# Designing a minibinder against an anti-sigma factor antagonist

The surface this binder covers is a largely hydrophobic patch, formed by two helices and their neighboring loops, on an anti-sigma factor antagonist from Phycisphaerae (possibly one domain of it). All structures and binding outcomes here are predictions from modeled interfaces, not measurements.

Target: MSEETSVIKISEDGDVKKVAFSQPNIIDETTIHQIGKDVLALIDGFERPKLLISFHGVQHMSSAALGVLITCHNRVRVKNGQLYLCDISKQIFEIFKITKLNKMFQIVDTTDVAMKSFK

Starting binder, 68 residues: DNEERLFGIFQEFLKALIKLIYDGSEEDLEEFEKQLERMKEEADKDDNEDMKEMYESALEFVKKRKAQ

Computed backbone of the complex, before any changes:
């Protein structure tokens, strides 16, 4: 089952839910909060959710988007699920390193690597 | 309530850092450095080791940027 909006694409690969972005820059805070609500609803729909978020093509990471990611991480953790992030650009990864968010999130290079990492 | 306050502080830090990385001027760099020193002092008072480590990491980034 896959759902697509103007900003995100949701798909499935086995029991893994995959979220991808259709646009390189998602700066509008209202849109970011709506994305957060949609992803949280996805997380809440399953026991022990397996979620992969791919940042392929994403060039800008805002503070609101990072906040949403942290909320998603915490929700997945409470439900004993697994969250992987992949395809993160070099510049965005620097943000994760400076903020120490790279210690919080499980970050891998590509979708293929992430799929092999789910238990 | 304390978690909400700390998250707000973290969000302000992220805004400043992200602005600097994507569109920061030399003035933004100097202002961010001053902001980091104040935040580090407050984290010291609260004995918040995670926030202290984050601010120190950001100060290292600032120093590297100024050296270039």
């Amino acid at each position: 089952m896959s759902e697509e909006t103007s900003v995100i694409k949701i798909s499935e690969d086995g029991d893994v839910k995959k979220v991808a972005f259709s646009q390189p820059n998602i700066i509008d805070e209202t849109t970011i909060h709506q994305i957060g609500k949609d992803v949280l609803a996805l997380i809440d729909g399953f026991e022990r959710p397996k979620l992969l978020i791919s940042f392929h093509g994403v060039q800008h990471m805002s503070s609101a988007a990072l906040g949403v990611l942290i909320t998603c991480h915490n929700r997945v953790r409470v439900k004993n699920g697994q969250l992987y992030l992949c395809d993160i650009s070099k510049q965005i990864f620097e943000i994760f390193k400076i903020t120490k968010l790279n210690k919080m999130f499980q970050i891998v290079d590509t979708t293929d690597v992430a799929m092999k990492s789910f238990k | 309530d304390n978690e909400e306050r700390l998250f707000g502080i973290f969000q302000e830090f992220l805004k400043a850092l992200i602005k600097l990385i994507y569109d920061g001027s030399e003035e933004d760099l100097e202002e961010f450095e001053k902001q980091l020193e104040r935040m580090k002092e407050e984290a010291d008072k609260d004995d918040n080791e995670d926030m202290k480590e984050m601010y120190e990491s950001a100060l290292e980034f600032v120093k590297k940027r100024k050296a270039q």

Binder helix 1 lays F10, L14, L17, I18, I21 and Y22 across the patch, from target I70 to the loop at Q59–M61. Helix 3 sets E53, M54, S57 and F61 along target I98–K103. Each design applies swaps to the running best, initially this starting binder.

## F13W+I21M

Q: Verdict on F13W+I21M?

A: Detrimental, by prediction. In helix 1, W13 leans on target T99, which F13 only grazed. M21 keeps I95 but trades Q91 for E94 and I98. The added contacts bring no benefit, and either swap could be responsible.

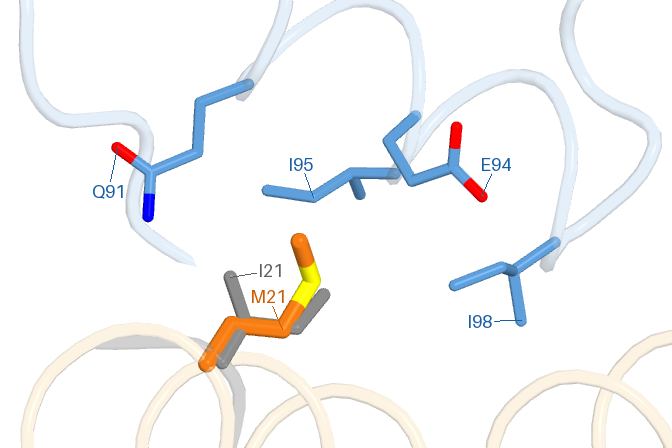
I21M beside target Q91, E94, I95 and I98, with the old side chain gray, the new one orange and the target blue. Throughout, dashed lines are the polar contacts of just the one model drawn; the text counts only contacts that most of the models share.

## I21T+F61L

Q: Does binding get worse or better with I21T+F61L?

A: Much worse, the prediction says. Binder I21 rested against target Q91 and I95, and F61 against I98. The variant cannot be placed reliably, but a polar threonine and a smaller leucine plausibly cover those isoleucines poorly.

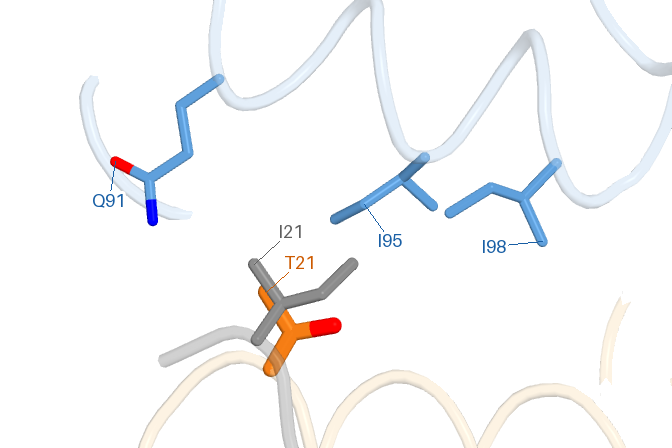
I21T with target Q91, I95 and I98.

## Q11Y+L14F

Q: Is Q11Y+L14F worth synthesizing for tighter binding?

A: No, it is predicted to bind far worse. Binder Q11 skimmed target S63, A64 and G67, while L14 nestled against S63, L66 and T99. No trustworthy pose emerges; two rings may be too bulky so close to the target helix.

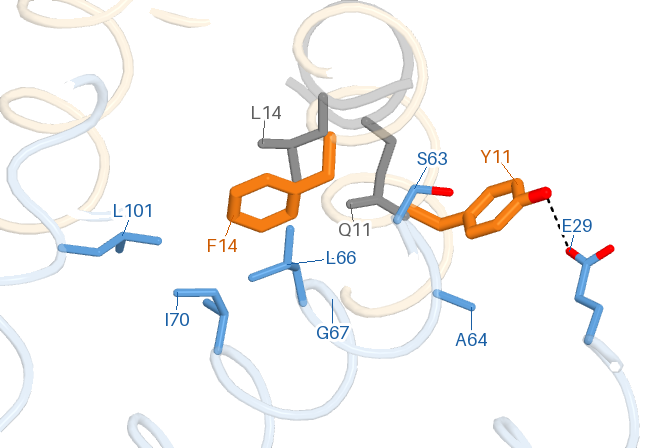
L14F and Q11Y near target S63, A64, L66 and G67.

## Q11H+L17F

Q: If Q11H+L17F were the only difference from the running best, would binding remain the same?

A: No, predicted binding would fall sharply. Rings replace the binder's lightly engaged Q11 and the leucine lying against target I98. Crowding is possible, but the binder's placement is too uncertain to tell.

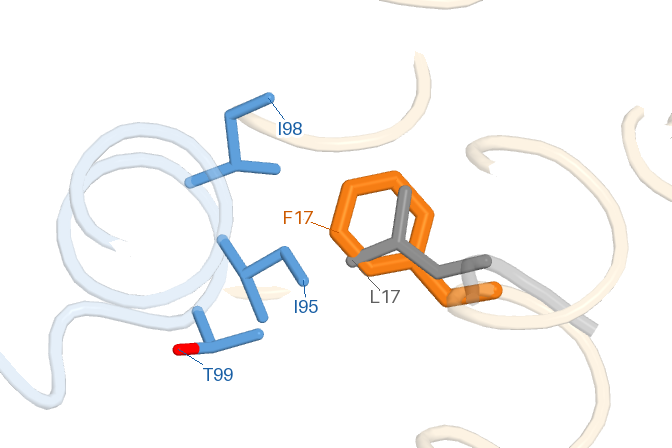
L17F with target I95, I98 and T99.

## F10Y+F61Q

Q: True or false: F10Y+F61Q would outperform the running best.

A: False, it is expected to underperform badly. Binder F10 touched target I70, and F61 touched I98. Both swaps bring polar groups to greasy contacts, a possible cost, though no dependable complex shows it.

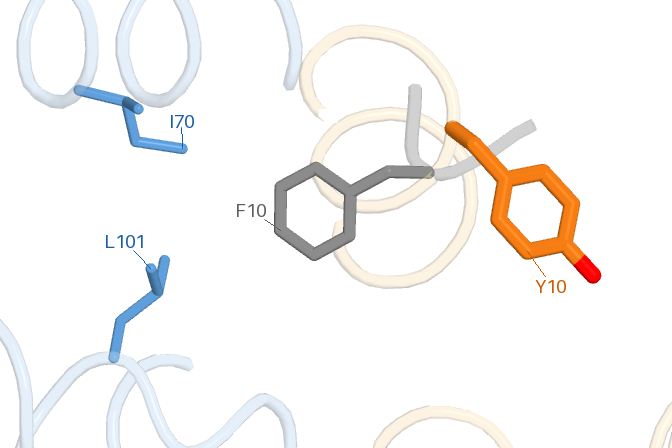
F10Y laid onto the earlier design's pose, with target I70 and L101.

## E53D+S57G

Q: Does E53D+S57G bind less well than the running best?

A: Yes, far less well in the model. The shorter D53 still meets target K100 but loses the salt bridge to K103. G57 gives up serine's hydrogen bond to the I98 backbone and most of its contact there. Glycine may also loosen helix 3.

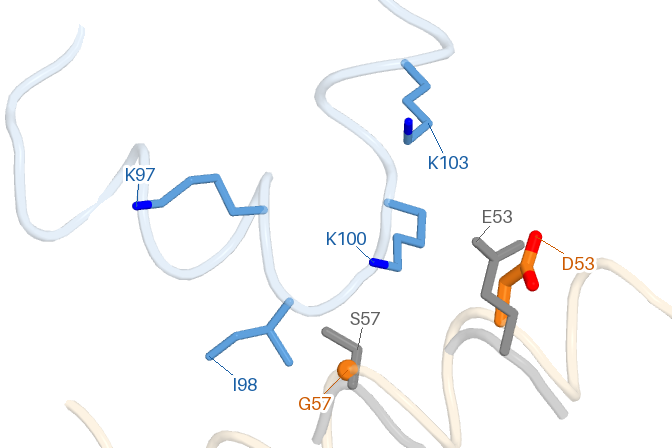
E53D and S57G near target I98, K100 and K103.

## K15N+I18L

Q: Verdict on K15N+I18L?

A: Neutral, as computed. Binder N15 hydrogen-bonds to target S63, which lysine only brushed, and L18 adds I95 to the S62 and S63 contacts. Meanwhile Y22 loses its bond to the Q59 backbone, so gains and losses may cancel. The starting binder stays.

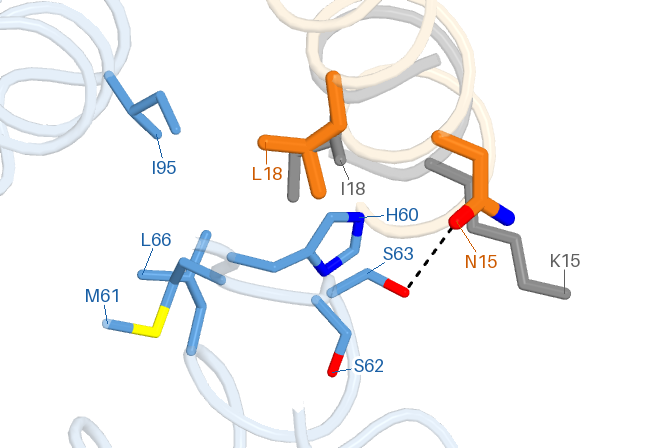
I18L and K15N near target S62, S63 and I95.

## L17F+E53R

Q: Can you tell me, please, whether binding gets worse or better with L17F+E53R?

A: Far worse, most likely, going by the model. F17 spreads from target I98 onto I95 and T99, but binder L14 loses S63, I21 loses Q91, and Y22 loses its Q59 bond, as though the ring displaced helix 1. R53 forfeits the K103 salt bridge and hardly reaches K100, putting positive charge near lysines.

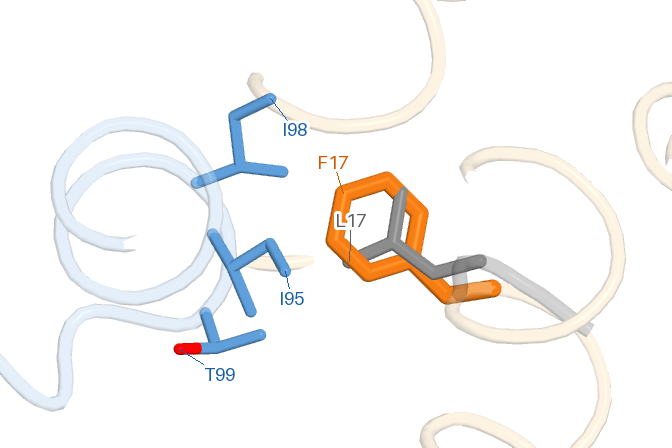
L17F against target I95, I98 and T99.

## Y22F+A58V

Q: Is Y22F+A58V worth making for tighter binding?

A: No, its predicted binding is much weaker, with no credible pose. F22 lacks the hydroxyl that bonded to the backbone of target Q59 and M61. V58 puts a branched side chain in helix 3, where alanine just grazed I98. This pair cannot tell us which matters.

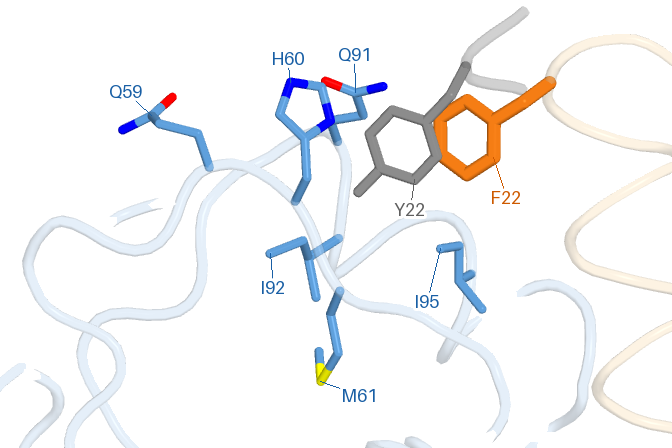
Y22F with target Q59, H60, M61, Q91 and I95.

## I18P+F61I

Q: With I18P+F61I as the only difference, would binding stay the same?

A: No, it is predicted to drop steeply, and the pose is unresolved. Proline probably disrupts helix 1 where it meets target S62 and S63, while I61 removes the ring from I98.

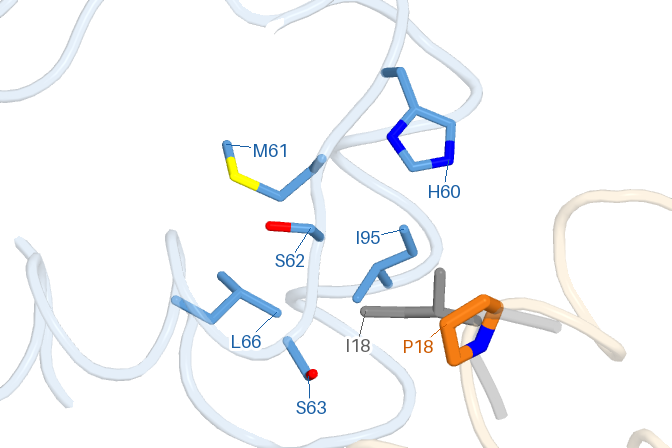
I18P laid onto the earlier design's pose, near target S62 and S63.

## Q11N+F61V

Q: True or false: Q11N+F61V would beat the running best.

A: False, it falls far behind in the prediction. N11 only brushes target S63, and V61 still touches I98. Yet binder Y22 loses its M61 backbone bond, and E53 loses K100 and K103. Perhaps the smaller valine lets the binder shift.

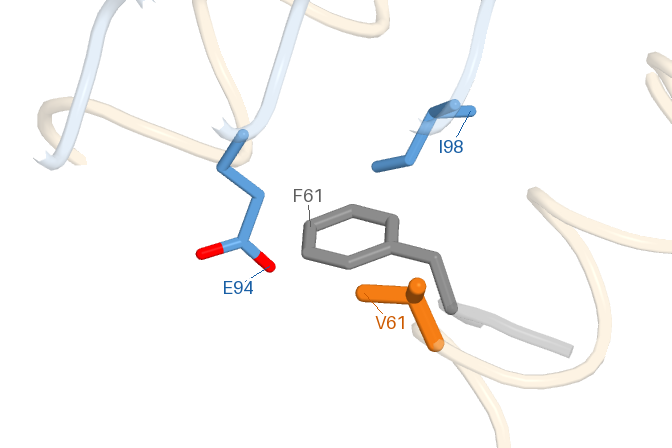
F61V with target E94 and I98.

## Y22V+M54W

Q: Does Y22V+M54W bind less well than the running best?

A: Yes, predicted binding is far poorer, and no pose is convincing. Valine is probably too short to span target H60, Q91 and I95 as tyrosine did, and tryptophan may crowd T99, where binder M54 sat.

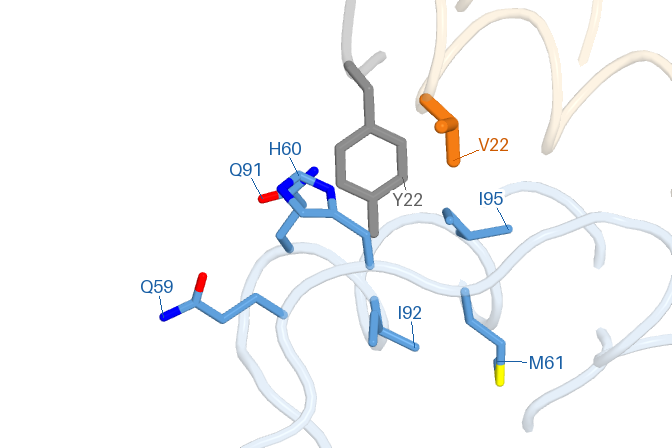
Y22V with target H60, Q91 and I95.

## Q11M+I18M

Q: Verdict on Q11M+I18M?

A: Beneficial, by prediction. M11 settles onto target S63 and G67, which glutamine only skimmed. M18 keeps S62 and S63 and adds M61, L66 and I95. Binder F7 gains I70 and F10 gains T99, although Y22 loses I95 and its Q59 bond, and S57 its I98 bond.

Flexible, nonpolar methionines may follow this surface more closely, but neither can be credited alone. This becomes the running best.

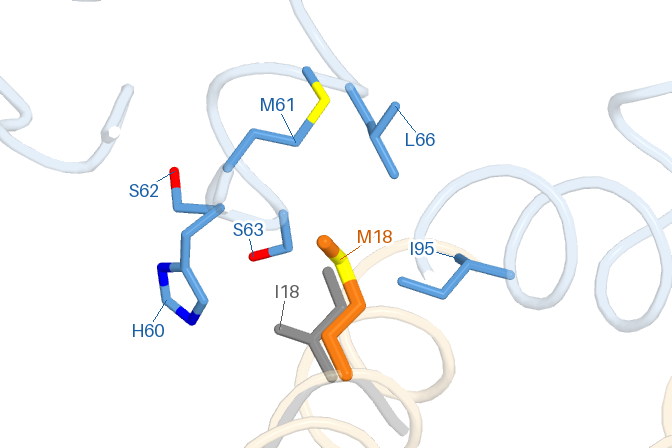
I18M among target M61, S62, S63, L66 and I95.

## L14A+Y22F

Q: Does binding get worse or better with L14A+Y22F?

A: Better, the prediction says. A14 retreats to a light touch on target S63 and L66. F22 gives up the M61 backbone bond, keeps H60 and Q91, and adds I92 and I95. Binder S57 gains a hydrogen bond to K100.

A smaller residue 14 may leave room for the methionines and let the ring seat against the isoleucines. Y22F fared badly alongside A58V, so its context evidently matters. Both swaps carry forward into the running best.

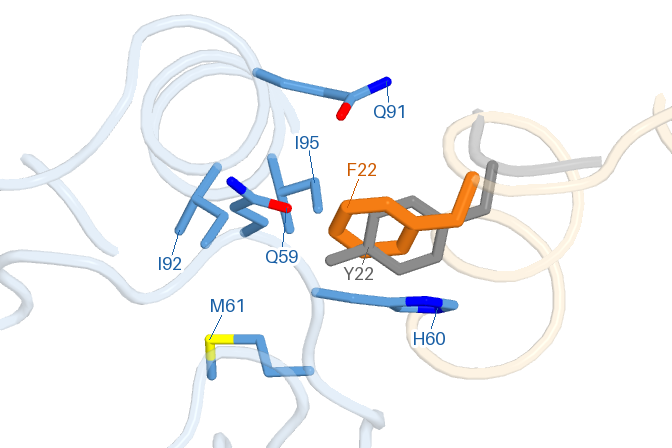
Y22F with target H60, Q91, I92 and I95.

## F10M+F61W

Q: Is F10M+F61W worth synthesizing for tighter binding?

A: No, it is expected to bind worse. In the running best, binder F10 lies against target T99 and L101, whereas M10 only skims I70 and L101. W61 keeps E94 and I98, and F13 gains I98, but M11 loses G67 and F22 loses I92. Looser packing along helix 1 is a plausible cause.

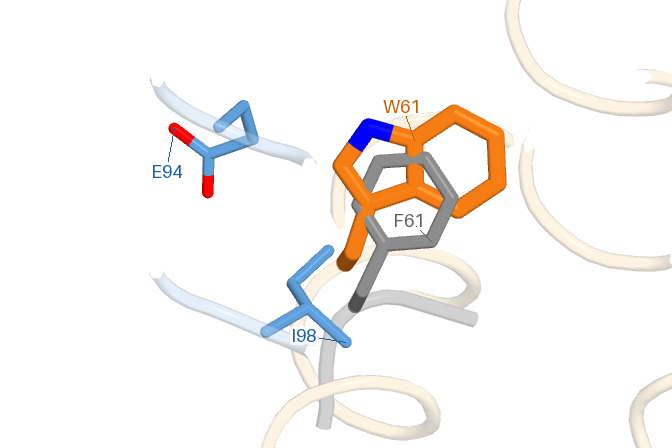
F61W with target E94 and I98.

## M11Q+A14M

Q: If M11Q+A14M were the only change, would binding remain the same?

A: No, predicted binding would decrease greatly. Q11 lets go of target S63 and G67. M14 reaches L66 and T99, and binder S57 regains its I98 bond, but F7 loses I70 and F10 loses T99 and L101. Bulk at 14, the loss of M11, or both may lift the start of helix 1 away.

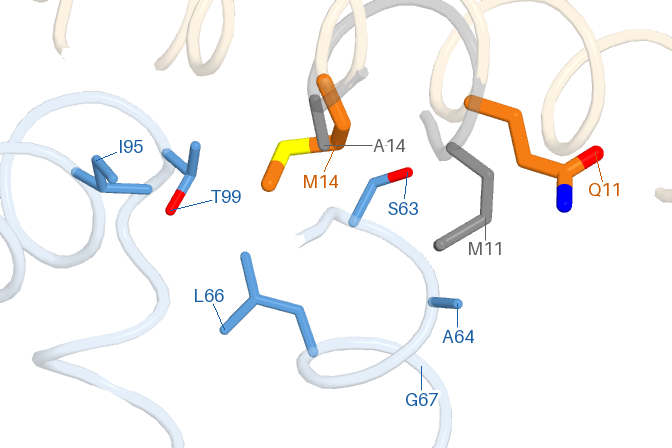
A14M and M11Q near target S63, L66, G67 and T99.

## I21V+F61Y

Q: True or false: I21V+F61Y would outperform the running best.

A: False, the two are predicted to be about level. Like I21, V21 touches target Q91 and I95 and bonds to Q91 through its own backbone. Y61 keeps E94 and I98. Both swaps preserve shape and contacts, and the running best stays.

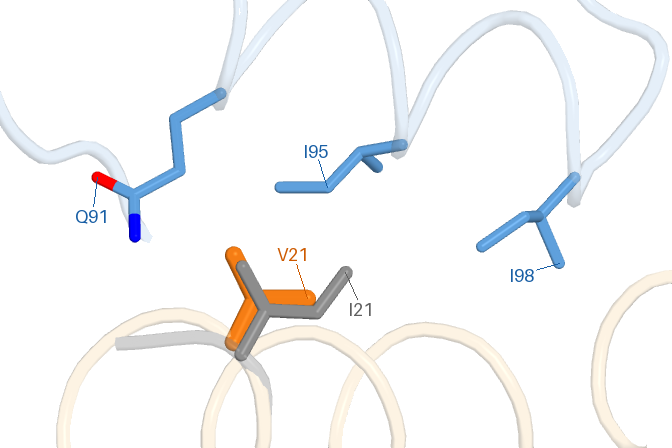
I21V with target Q91, I95 and I98.

## What this target wants from a binder

The best design carries Q11M+L14A+I18M+Y22F. It is predicted to bind far better than the starting binder, with a confidently modeled interface.

Final sequence: DNEERLFGIFMEFAKALMKLIFDGSEEDLEEFEKQLERMKEEADKDDNEDMKEMYESALEFVKKRKAQ

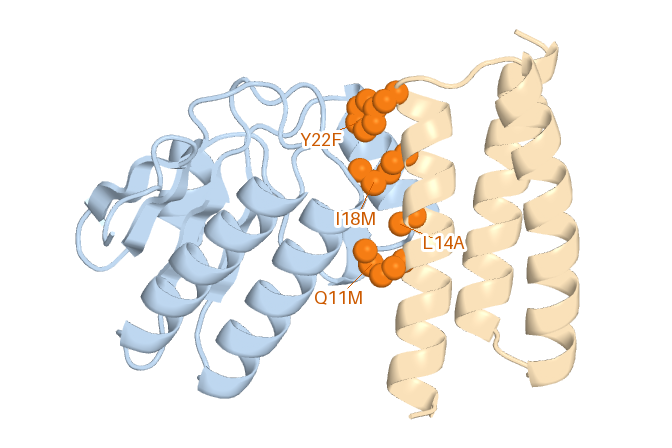
The final complex, with the target pale blue, the binder pale orange and the changed side chains as orange spheres.

Every swap came paired, so preferences at single positions are inferences. The predictions favor a continuous nonpolar face on helix 1. Binder F7 covers target I70, and F10 covers T99 and L101. Methionines at 11 and 18 follow the M61–G67 stretch, with a small alanine at 14 between them. Leucine at 17 meets I98, isoleucine or valine at 21 meets Q91 and I95, and, in this setting, phenylalanine at 22 reaches H60, Q91, I92 and I95.

On helix 3, they favor M54 against target T99, serine at 57 beside I98 and K100, and phenylalanine or tyrosine at 61 over E94 and I98. Binder E53 is best left alone, although its salt bridge does not feature in the final interface.

The predictions discourage rings at 11, 14 and 17, proline or glycine in the contact helices, and smaller or non-aromatic residues at 61. They appear to reward side chains that fit together, since a new contact often comes with lost ones elsewhere.